Side-chain replacements in a nanobody modelled against a DUF7000 family protein

The target was a DUF7000 family protein from an unclassified Coraliomargarita, possibly a single domain of it.

Target sequence: MSDIDQDIQELRARLKEGSIRNAYKGIVSYMARLRSALAEQHGPRQVSGMYQGYLDITHFAFFPEPLKERDLKLTVLFNFETFTFEVWLTARNREVGKRYWGLLRESGYNQHPLLEPAVGNVAIVKAILSDDFSLADEARLTEQLTQGLLVFEREIVASLSAVDAR

Starting nanobody, numbered sequentially along the chain: QVQLQESGGGSVQAGGSLTLSCAASGYPFEYLTMGWFRQAPGKENEGVAAIGSGDDFTTYADSVKGRFTISRDNAKDTVYLRMNSLKPEDTAIYYCASNERYADPEDDFDYWGQGTQVTVSS

Computed backbone of the complex, before any changes:
Amino acid sequence: MSDIDQDIQELRARLKEGSIRNAYKGIVSYMARLRSALAEQHGPRQVSGMYQGYLDITHFAFFPEPLKERDLKLTVLFNFETFTFEVWLTARNREVGKRYWGLLRESGYNQHPLLEPAVGNVAIVKAILSDDFSLADEARLTEQLTQGLLVFEREIVASLSAVDAR
Amino acid sequence: QVQLQESGGGSVQAGGSLTLSCAASGYPFEYLTMGWFRQAPGKENEGVAAIGSGDDFTTYADSVKGRFTISRDNAKDTVYLRMNSLKPEDTAIYYCASNERYADPEDDFDYWGQGTQVTVSS
Repeated sequence: MSDIDQDIQELRARLKEGSIRNAYKGIVSYMARLRSALAEQHGPRQVSGMYQGYLDITHFAFFPEPLKERDLKLTVLFNFETFTFEVWLTARNREVGKRYWGLLRESGYNQHPLLEPAVGNVAIVKAILSDDFSLADEARLTEQLTQGLLVFEREIVASLSAVDAR
Repeated sequence: QVQLQESGGGSVQAGGSLTLSCAASGYPFEYLTMGWFRQAPGKENEGVAAIGSGDDFTTYADSVKGRFTISRDNAKDTVYLRMNSLKPEDTAIYYCASNERYADPEDDFDYWGQGTQVTVSS
């Protein structure tokens, strides 16, 4: 049996239980509702469309004005490899990303590890918003994720503003 | 490093057809968003068509809608632009471009080919 045929058989066996399909649909649907909640609170131009992915990450972008004016954004995501809700500082392109990686390093930013953008990595900074979550109370989860997102934004913007003031 | 190589350019009479190809390497092709751009003499670079990695979405510039078709073959790591009913105003250098998997739709394309010339005679 080929390696891909073995993987197909394992997928078939796991999907027959039904709970995996329900869990995947539940998480993806929740990400869509989280996006909608941010769009309602901040305006529809402050969020991108959602990218569902292939059991790797499901994500959308959030564009707070201080970041947007710098060609930066927040990638809000669920990571299926680690089963975490995360936020990544990302940029319009690799050149912008590398520039702000350097500026954050110069600022002394140390709340999270800095990552140099490269092939296969678009993030400058990554933070975990939740690694122990429940969809039983979506309002509580959304409050937690939204507050974490705003704290992350404020930390980044404060560091960049300090560099600008020099 | 994502590398892109265009081919299939050339000269054709108005009303004719051409198909451009762009071979990609250096990153899993199925995760790349692919696009075609063109730059006519004295004009700004403009988007022509794009095709998504995950949802198979396609978009077209209004000027080529109904005449051009973008498609991809993930088995050959290649994107195509089939151009029908060509007009002299389609004369341009055509560029293949790409983004990585985690790029958003609003992101600039990071990777570009060297271009292939298309010339449409009256």

All structures and all effects on binding described here came from computer prediction, and none was measured.

The first variant changed glycine 54 to isoleucine in CDR2 of the nanobody, and predicted binding stayed about the same. The glycine had only grazed the target's Tyr54, whereas the branched, hydrophobic isoleucine rested against target Tyr51, Gly53 and Tyr54. There was evidently room for a side chain, but the extra contact brought no clear benefit. The starting design remained the reference, the best design so far, on which each next variant was built.

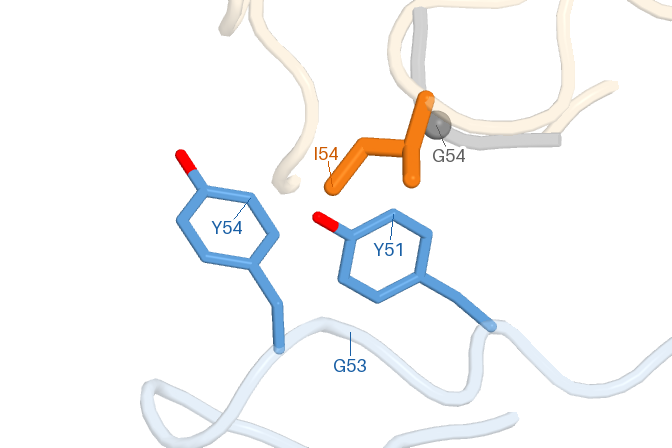
Glycine 54 to isoleucine beside target Tyr51, Gly53 and Tyr54, with the old side chain in gray, the new one in orange and target residues in blue. The close-ups each come from a single predicted structure, whose polar contacts are dashed; the text counts only contacts that most of the models share.

Replacing arginine 101 with glutamate in CDR3 was predicted to impair binding. In the reference, the arginine lay against target Tyr54 and formed a salt bridge with target Asp56. The variant could not be placed on the target with confidence, so its contacts were unknown. Reversing the charge probably exchanged an attraction to Asp56 for a repulsion, and the arginine was kept.

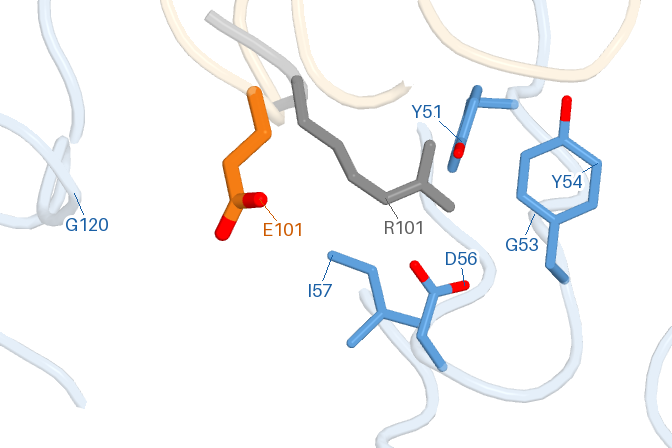
Arginine 101 to glutamate, with target Tyr51, Gly53, Tyr54, Asp56, Ile57 and Gly120.

Changing aspartate 107 to serine, further along CDR3, was predicted to impair binding. The aspartate had made a salt bridge with target Lys73 and leaned on target Arg92, while the serine variant yielded no reliable complex. A small neutral hydroxyl group is presumably a poor substitute for a carboxylate positioned beside these basic residues. Asp107 stayed.

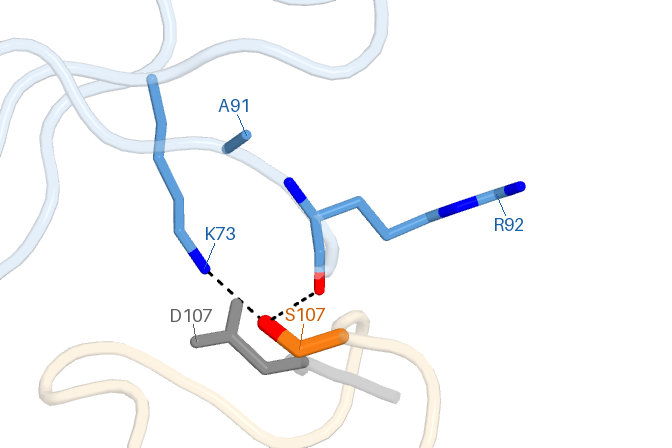
Aspartate 107 to serine, with target Lys73, Ala91 and Arg92.

The next variant combined serine 53 to glutamate with glycine 54 to arginine, both in CDR2, and was predicted to improve binding. Each original residue had only brushed target Tyr54. Afterwards, Glu53 had no consistent contact with the target, while Arg54 lay against that tyrosine. Arginine's long chain and flat guanidinium group suit an aromatic ring, but isoleucine had also reached the ring without benefit, and neither replacement was tried alone. The gain therefore belonged to the pair, and this variant became the reference.

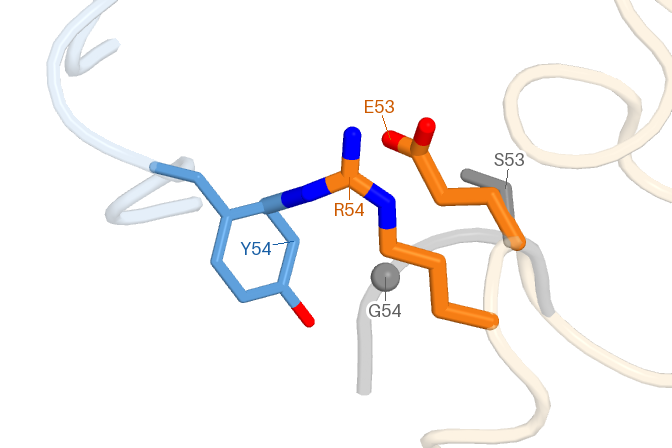
Serine 53 to glutamate and glycine 54 to arginine near target Tyr54, with the old binder laid onto the new pose.

With glutamate 100 changed to proline in CDR3, predicted binding was essentially unchanged. The glutamate had touched target Val119 and Val122 and made a hydrogen bond to the backbone of target Gly120. Proline retained only the contact with Val119. Its nonpolar ring is a reasonable neighbor for a valine, which may have offset the lost interactions. The reference kept Glu100.

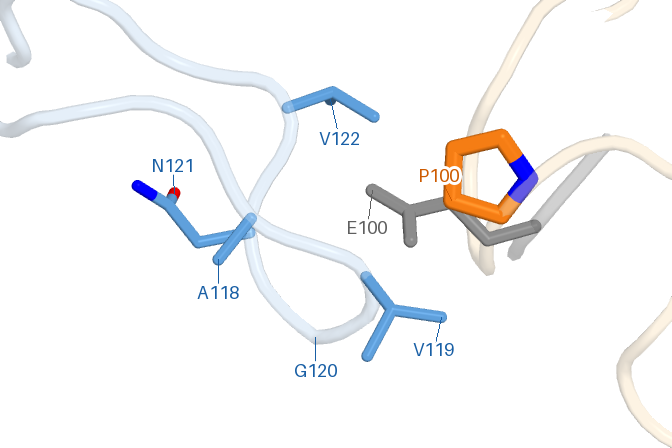
Glutamate 100 to proline, with the target loop from Ala118 to Val122.

Changing glutamate 106 to valine in CDR3 was predicted to impair binding severely. The glutamate had made only glancing contact with target Phe63, yet the variant had no dependable position on the target. The contacts did not explain so large an effect. One possibility is that valine, which branches close to the backbone, disturbed the shape of the loop. The replacement was dropped.

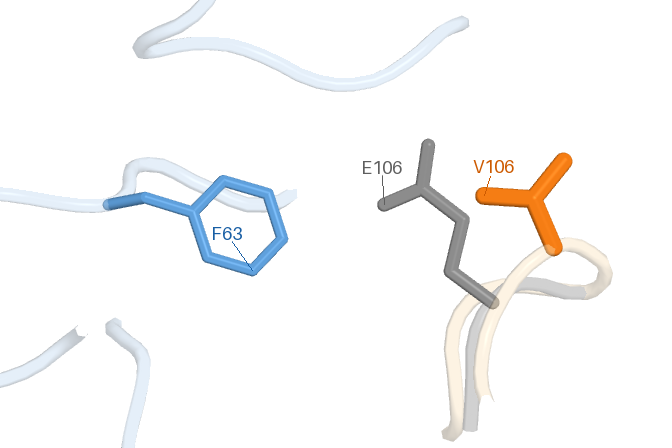
Glutamate 106 to valine, with target Phe63.

Glutamate 100 to arginine and arginine 101 to phenylalanine were then made together, and were predicted to impair binding greatly. In the reference, Glu100 met the target loop at Val119, Gly120 and Val122, and Arg101 paired with target Asp56. No trustworthy complex emerged for the variant. It reversed one charge and turned a flexible, positive side chain into a rigid, neutral ring, so either replacement or both could have been responsible. Neither was kept.

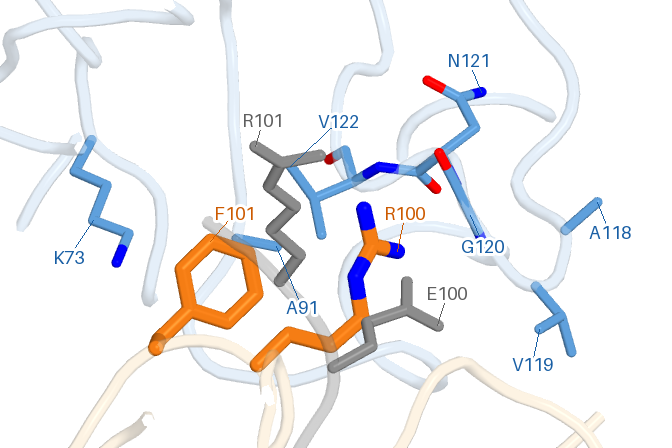
Glutamate 100 to arginine and arginine 101 to phenylalanine, with the variant laid onto the earlier design's pose near target Lys73, Ala91 and Ala118 to Val122.

Asparagine 99 to leucine, near the start of CDR3, was predicted to improve binding. Neither residue made lasting contact with the target. The visible change lay elsewhere, as the nanobody's Tyr102 now also rested on target Asp56. This suggested an indirect effect, in which the hydrophobic leucine settled within the nanobody and adjusted how CDR3 was presented. The variant became the reference, carrying Glu53, Arg54 and Leu99.

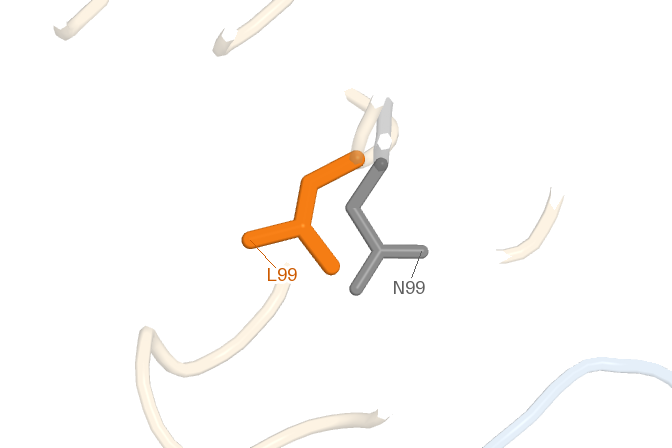
Asparagine 99 to leucine, with no target residue close enough to be drawn.

Replacing aspartate 107 with glutamate was predicted to impair binding sharply. The aspartate had still been paired with target Lys73 and in contact with target Arg92, but the variant's placement was uncertain. Glutamate keeps the negative charge and adds just one methylene group. Taken with the serine result, this implied that the site needed both the charge and the short reach of aspartate, which was retained.

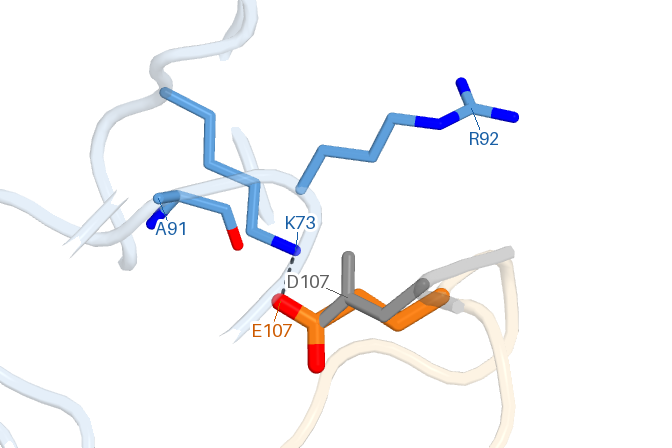
Aspartate 107 to glutamate, with target Lys73, Ala91 and Arg92.

Another variant joined aspartate 56 to serine in CDR2 with aspartate 110 to isoleucine in CDR3, and was predicted to impair binding heavily. The nanobody's Asp56 had rested on target Tyr54. Its Asp110 had lain against target Asn93 and Arg94, with a hydrogen bond to the backbone of Arg94. No convincing complex was obtained after the change. An isoleucine side chain cannot form hydrogen bonds, which offered one explanation, although the serine's share could not be separated. Both aspartates stayed.

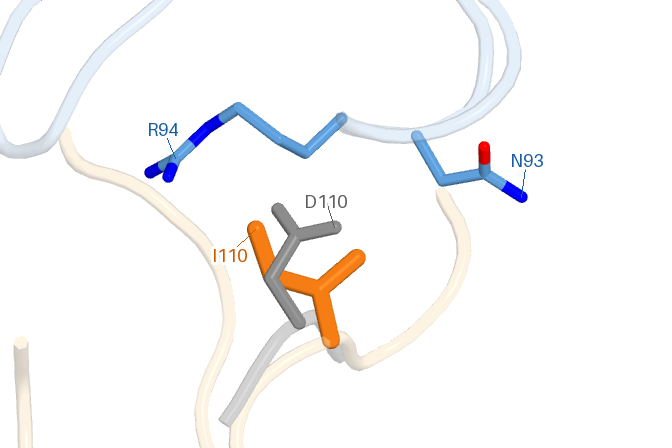
Aspartate 110 to isoleucine, with target Asn93 and Arg94.

Aspartate 110 to tryptophan, made on its own, was predicted to impair binding by a wide margin. The aspartate's contacts with target Asn93 and Arg94 gave way to a complex too uncertain to interpret. A small carboxylate is well suited to approaching a backbone amide next to a positive side chain, and both hydrophobic residues tried here probably lacked that fit. The reference was unchanged.

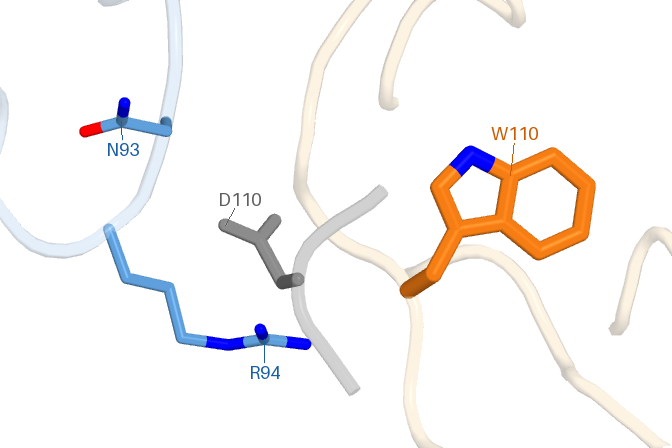
Aspartate 110 to tryptophan, with target Asn93 and Arg94.

When arginine 101 was changed to tyrosine, the replacement was predicted to impair binding strongly. The arginine had formed its salt bridge with target Asp56, and the tyrosine variant could not be positioned reliably. Glutamate, tyrosine and, as part of a pair, phenylalanine had now all fared poorly here. The position seemed to favor arginine's positive charge, its long flexible shape, or both, and Arg101 remained.

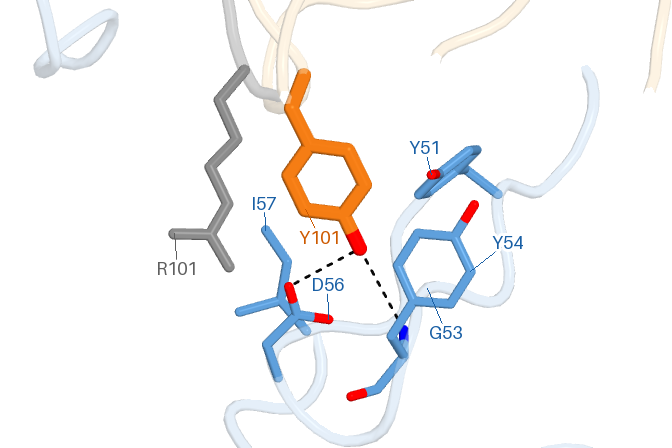
Arginine 101 to tyrosine, with target Tyr51, Gly53, Tyr54, Asp56 and Ile57.

Glutamate 100 to proline was tried again, now in the reference containing Leu99, and was predicted to improve binding. Here the glutamate had formed a salt bridge with target Arg94 and touched target Val122, whereas proline nestled against both Val119 and Val122. Its neighbors also changed partners. The nanobody's Arg101 gained a backbone-to-backbone hydrogen bond with target Val119 and lost its salt bridge with target Asp56, and the nanobody's Tyr111 gained a hydrogen bond to the Val119 backbone.

Proline restricts the backbone and may have held CDR3 in a shape that matched this target loop. Because the same replacement had been neutral with Asn99, its benefit appeared to depend on the adjacent leucine. The result also suggested that the Asp56 salt bridge was not the whole reason for the preference for Arg101. This variant became the reference.

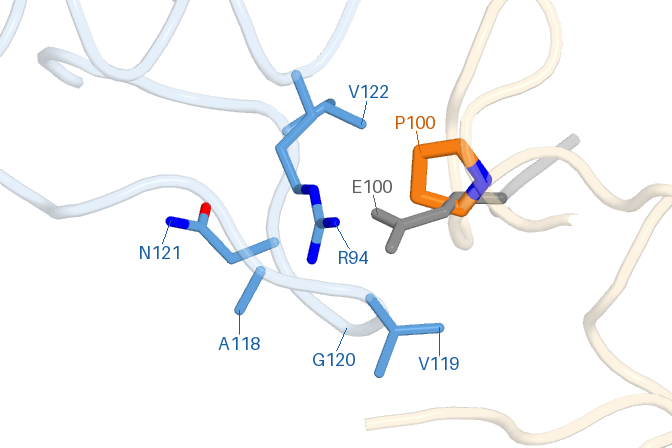
Glutamate 100 to proline, with target Arg94 and Ala118 to Val122.

Changing the nanobody's aspartate 56 to asparagine in CDR2 made no appreciable difference to predicted binding. The aspartate had hydrogen-bonded to target Tyr54 and rested against it. Asparagine, similar in size but neutral, preserved the hydrogen bond, though not the close packing. The negative charge therefore seemed dispensable here, but with no gain the reference kept its aspartate.

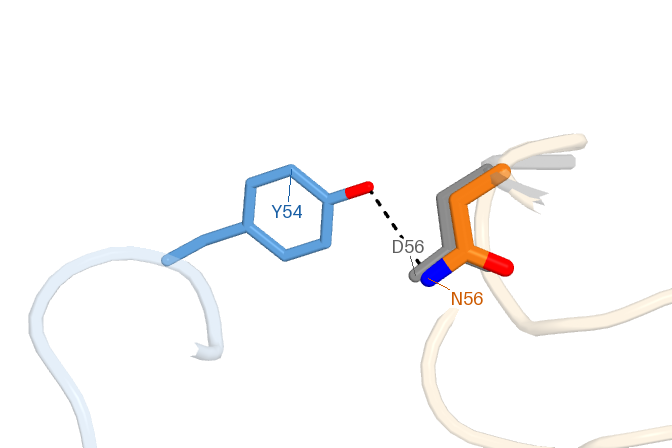
The nanobody's aspartate 56 to asparagine, with target Tyr54.

Alanine 103 to leucine in CDR3 was predicted to impair binding drastically. The alanine had only skimmed target Val122, and the leucine variant produced no credible complex. The contacts alone did not account for this, although the larger side chain may have crowded the target or its own loop. Ala103 was retained.

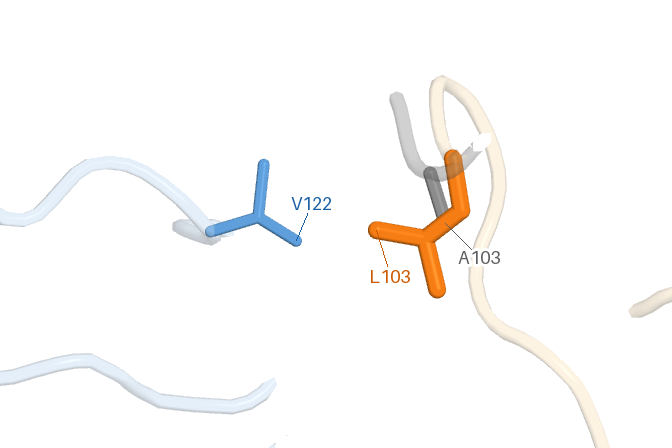
Alanine 103 to leucine, with target Val122.

Tyrosine 27 to proline in CDR1, combined with proline 100 to alanine in CDR3, was predicted to impair binding. Tyr27 had covered target Val119 and Gly120, whereas Pro27 scarcely reached Val119. Ala100 kept the contact with Val119 but lost the one with Val122, and the nanobody's Leu32 newly touched Val119. Both replacements reduced the nonpolar surface offered to this loop, a plausible cause that could not be assigned to either alone. Neither was kept.

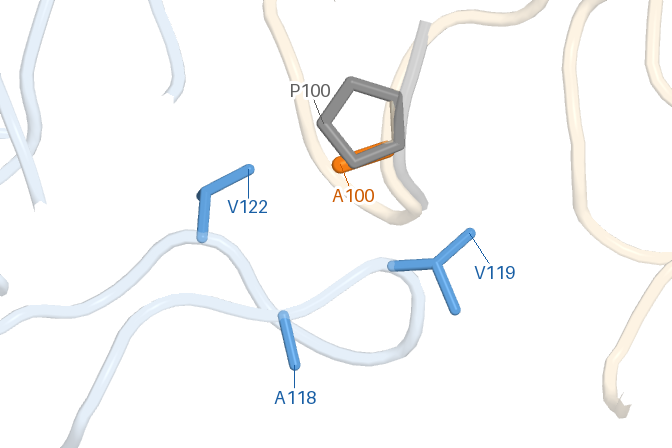
Proline 100 to alanine, with target Ala118, Val119 and Val122.

The best design overall thus carried serine 53 to glutamate, glycine 54 to arginine, asparagine 99 to leucine and glutamate 100 to proline. It was predicted to bind far better than the starting nanobody, although confidence in its modelled interface was only moderate.

Final sequence: QVQLQESGGGSVQAGGSLTLSCAASGYPFEYLTMGWFRQAPGKENEGVAAIGERDDFTTYADSVKGRFTISRDNAKDTVYLRMNSLKPEDTAIYYCASLPRYADPEDDFDYWGQGTQVTVSS

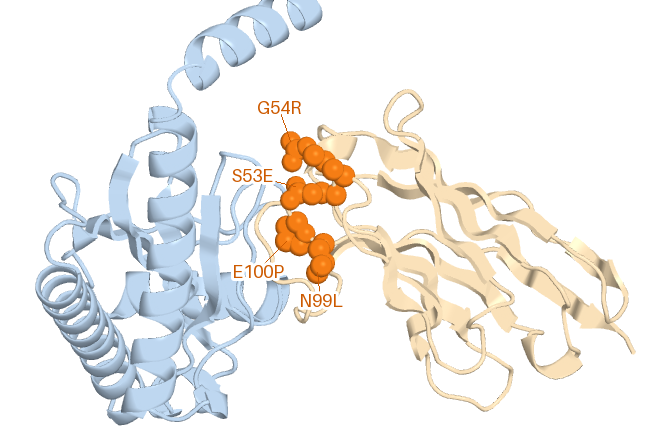
The whole final complex, with the target in pale blue, the binder in pale orange and the side chains that differ from the start as orange spheres.

Overall, the predictions favored a binder that met the target's basic patch with short acidic side chains. The nanobody's Asp104 and Asp107 paired with target Lys73, Asp108 made a salt bridge and a backbone hydrogen bond with target Arg92, and Asp110 engaged target Asn93 and Arg94. Of these, only positions 107 and 110 were varied, and both preferred aspartate. The target loop from Val119 to Val122 was best served by nonpolar rings and hydrogen bonds to its backbone, supplied by the nanobody's Tyr27, Pro100, Arg101 and Tyr111, with Leu99 apparently helping indirectly. The nanobody's Tyr102, never varied, covered target Ile57 and Trp88.

Around target Tyr54, the predictions favored Glu53 and Arg54 as a pair, even though Glu53 ended up near the like charge of target Asp56, and they accepted aspartate or asparagine at nanobody position 56. They argued against acidic or aromatic residues at 101, a neutral or longer side chain at 107, and hydrophobic bulk at 110. They also favored keeping Ala103 and Glu106, where leucine and valine, respectively, were costly although the original residues hardly met the target.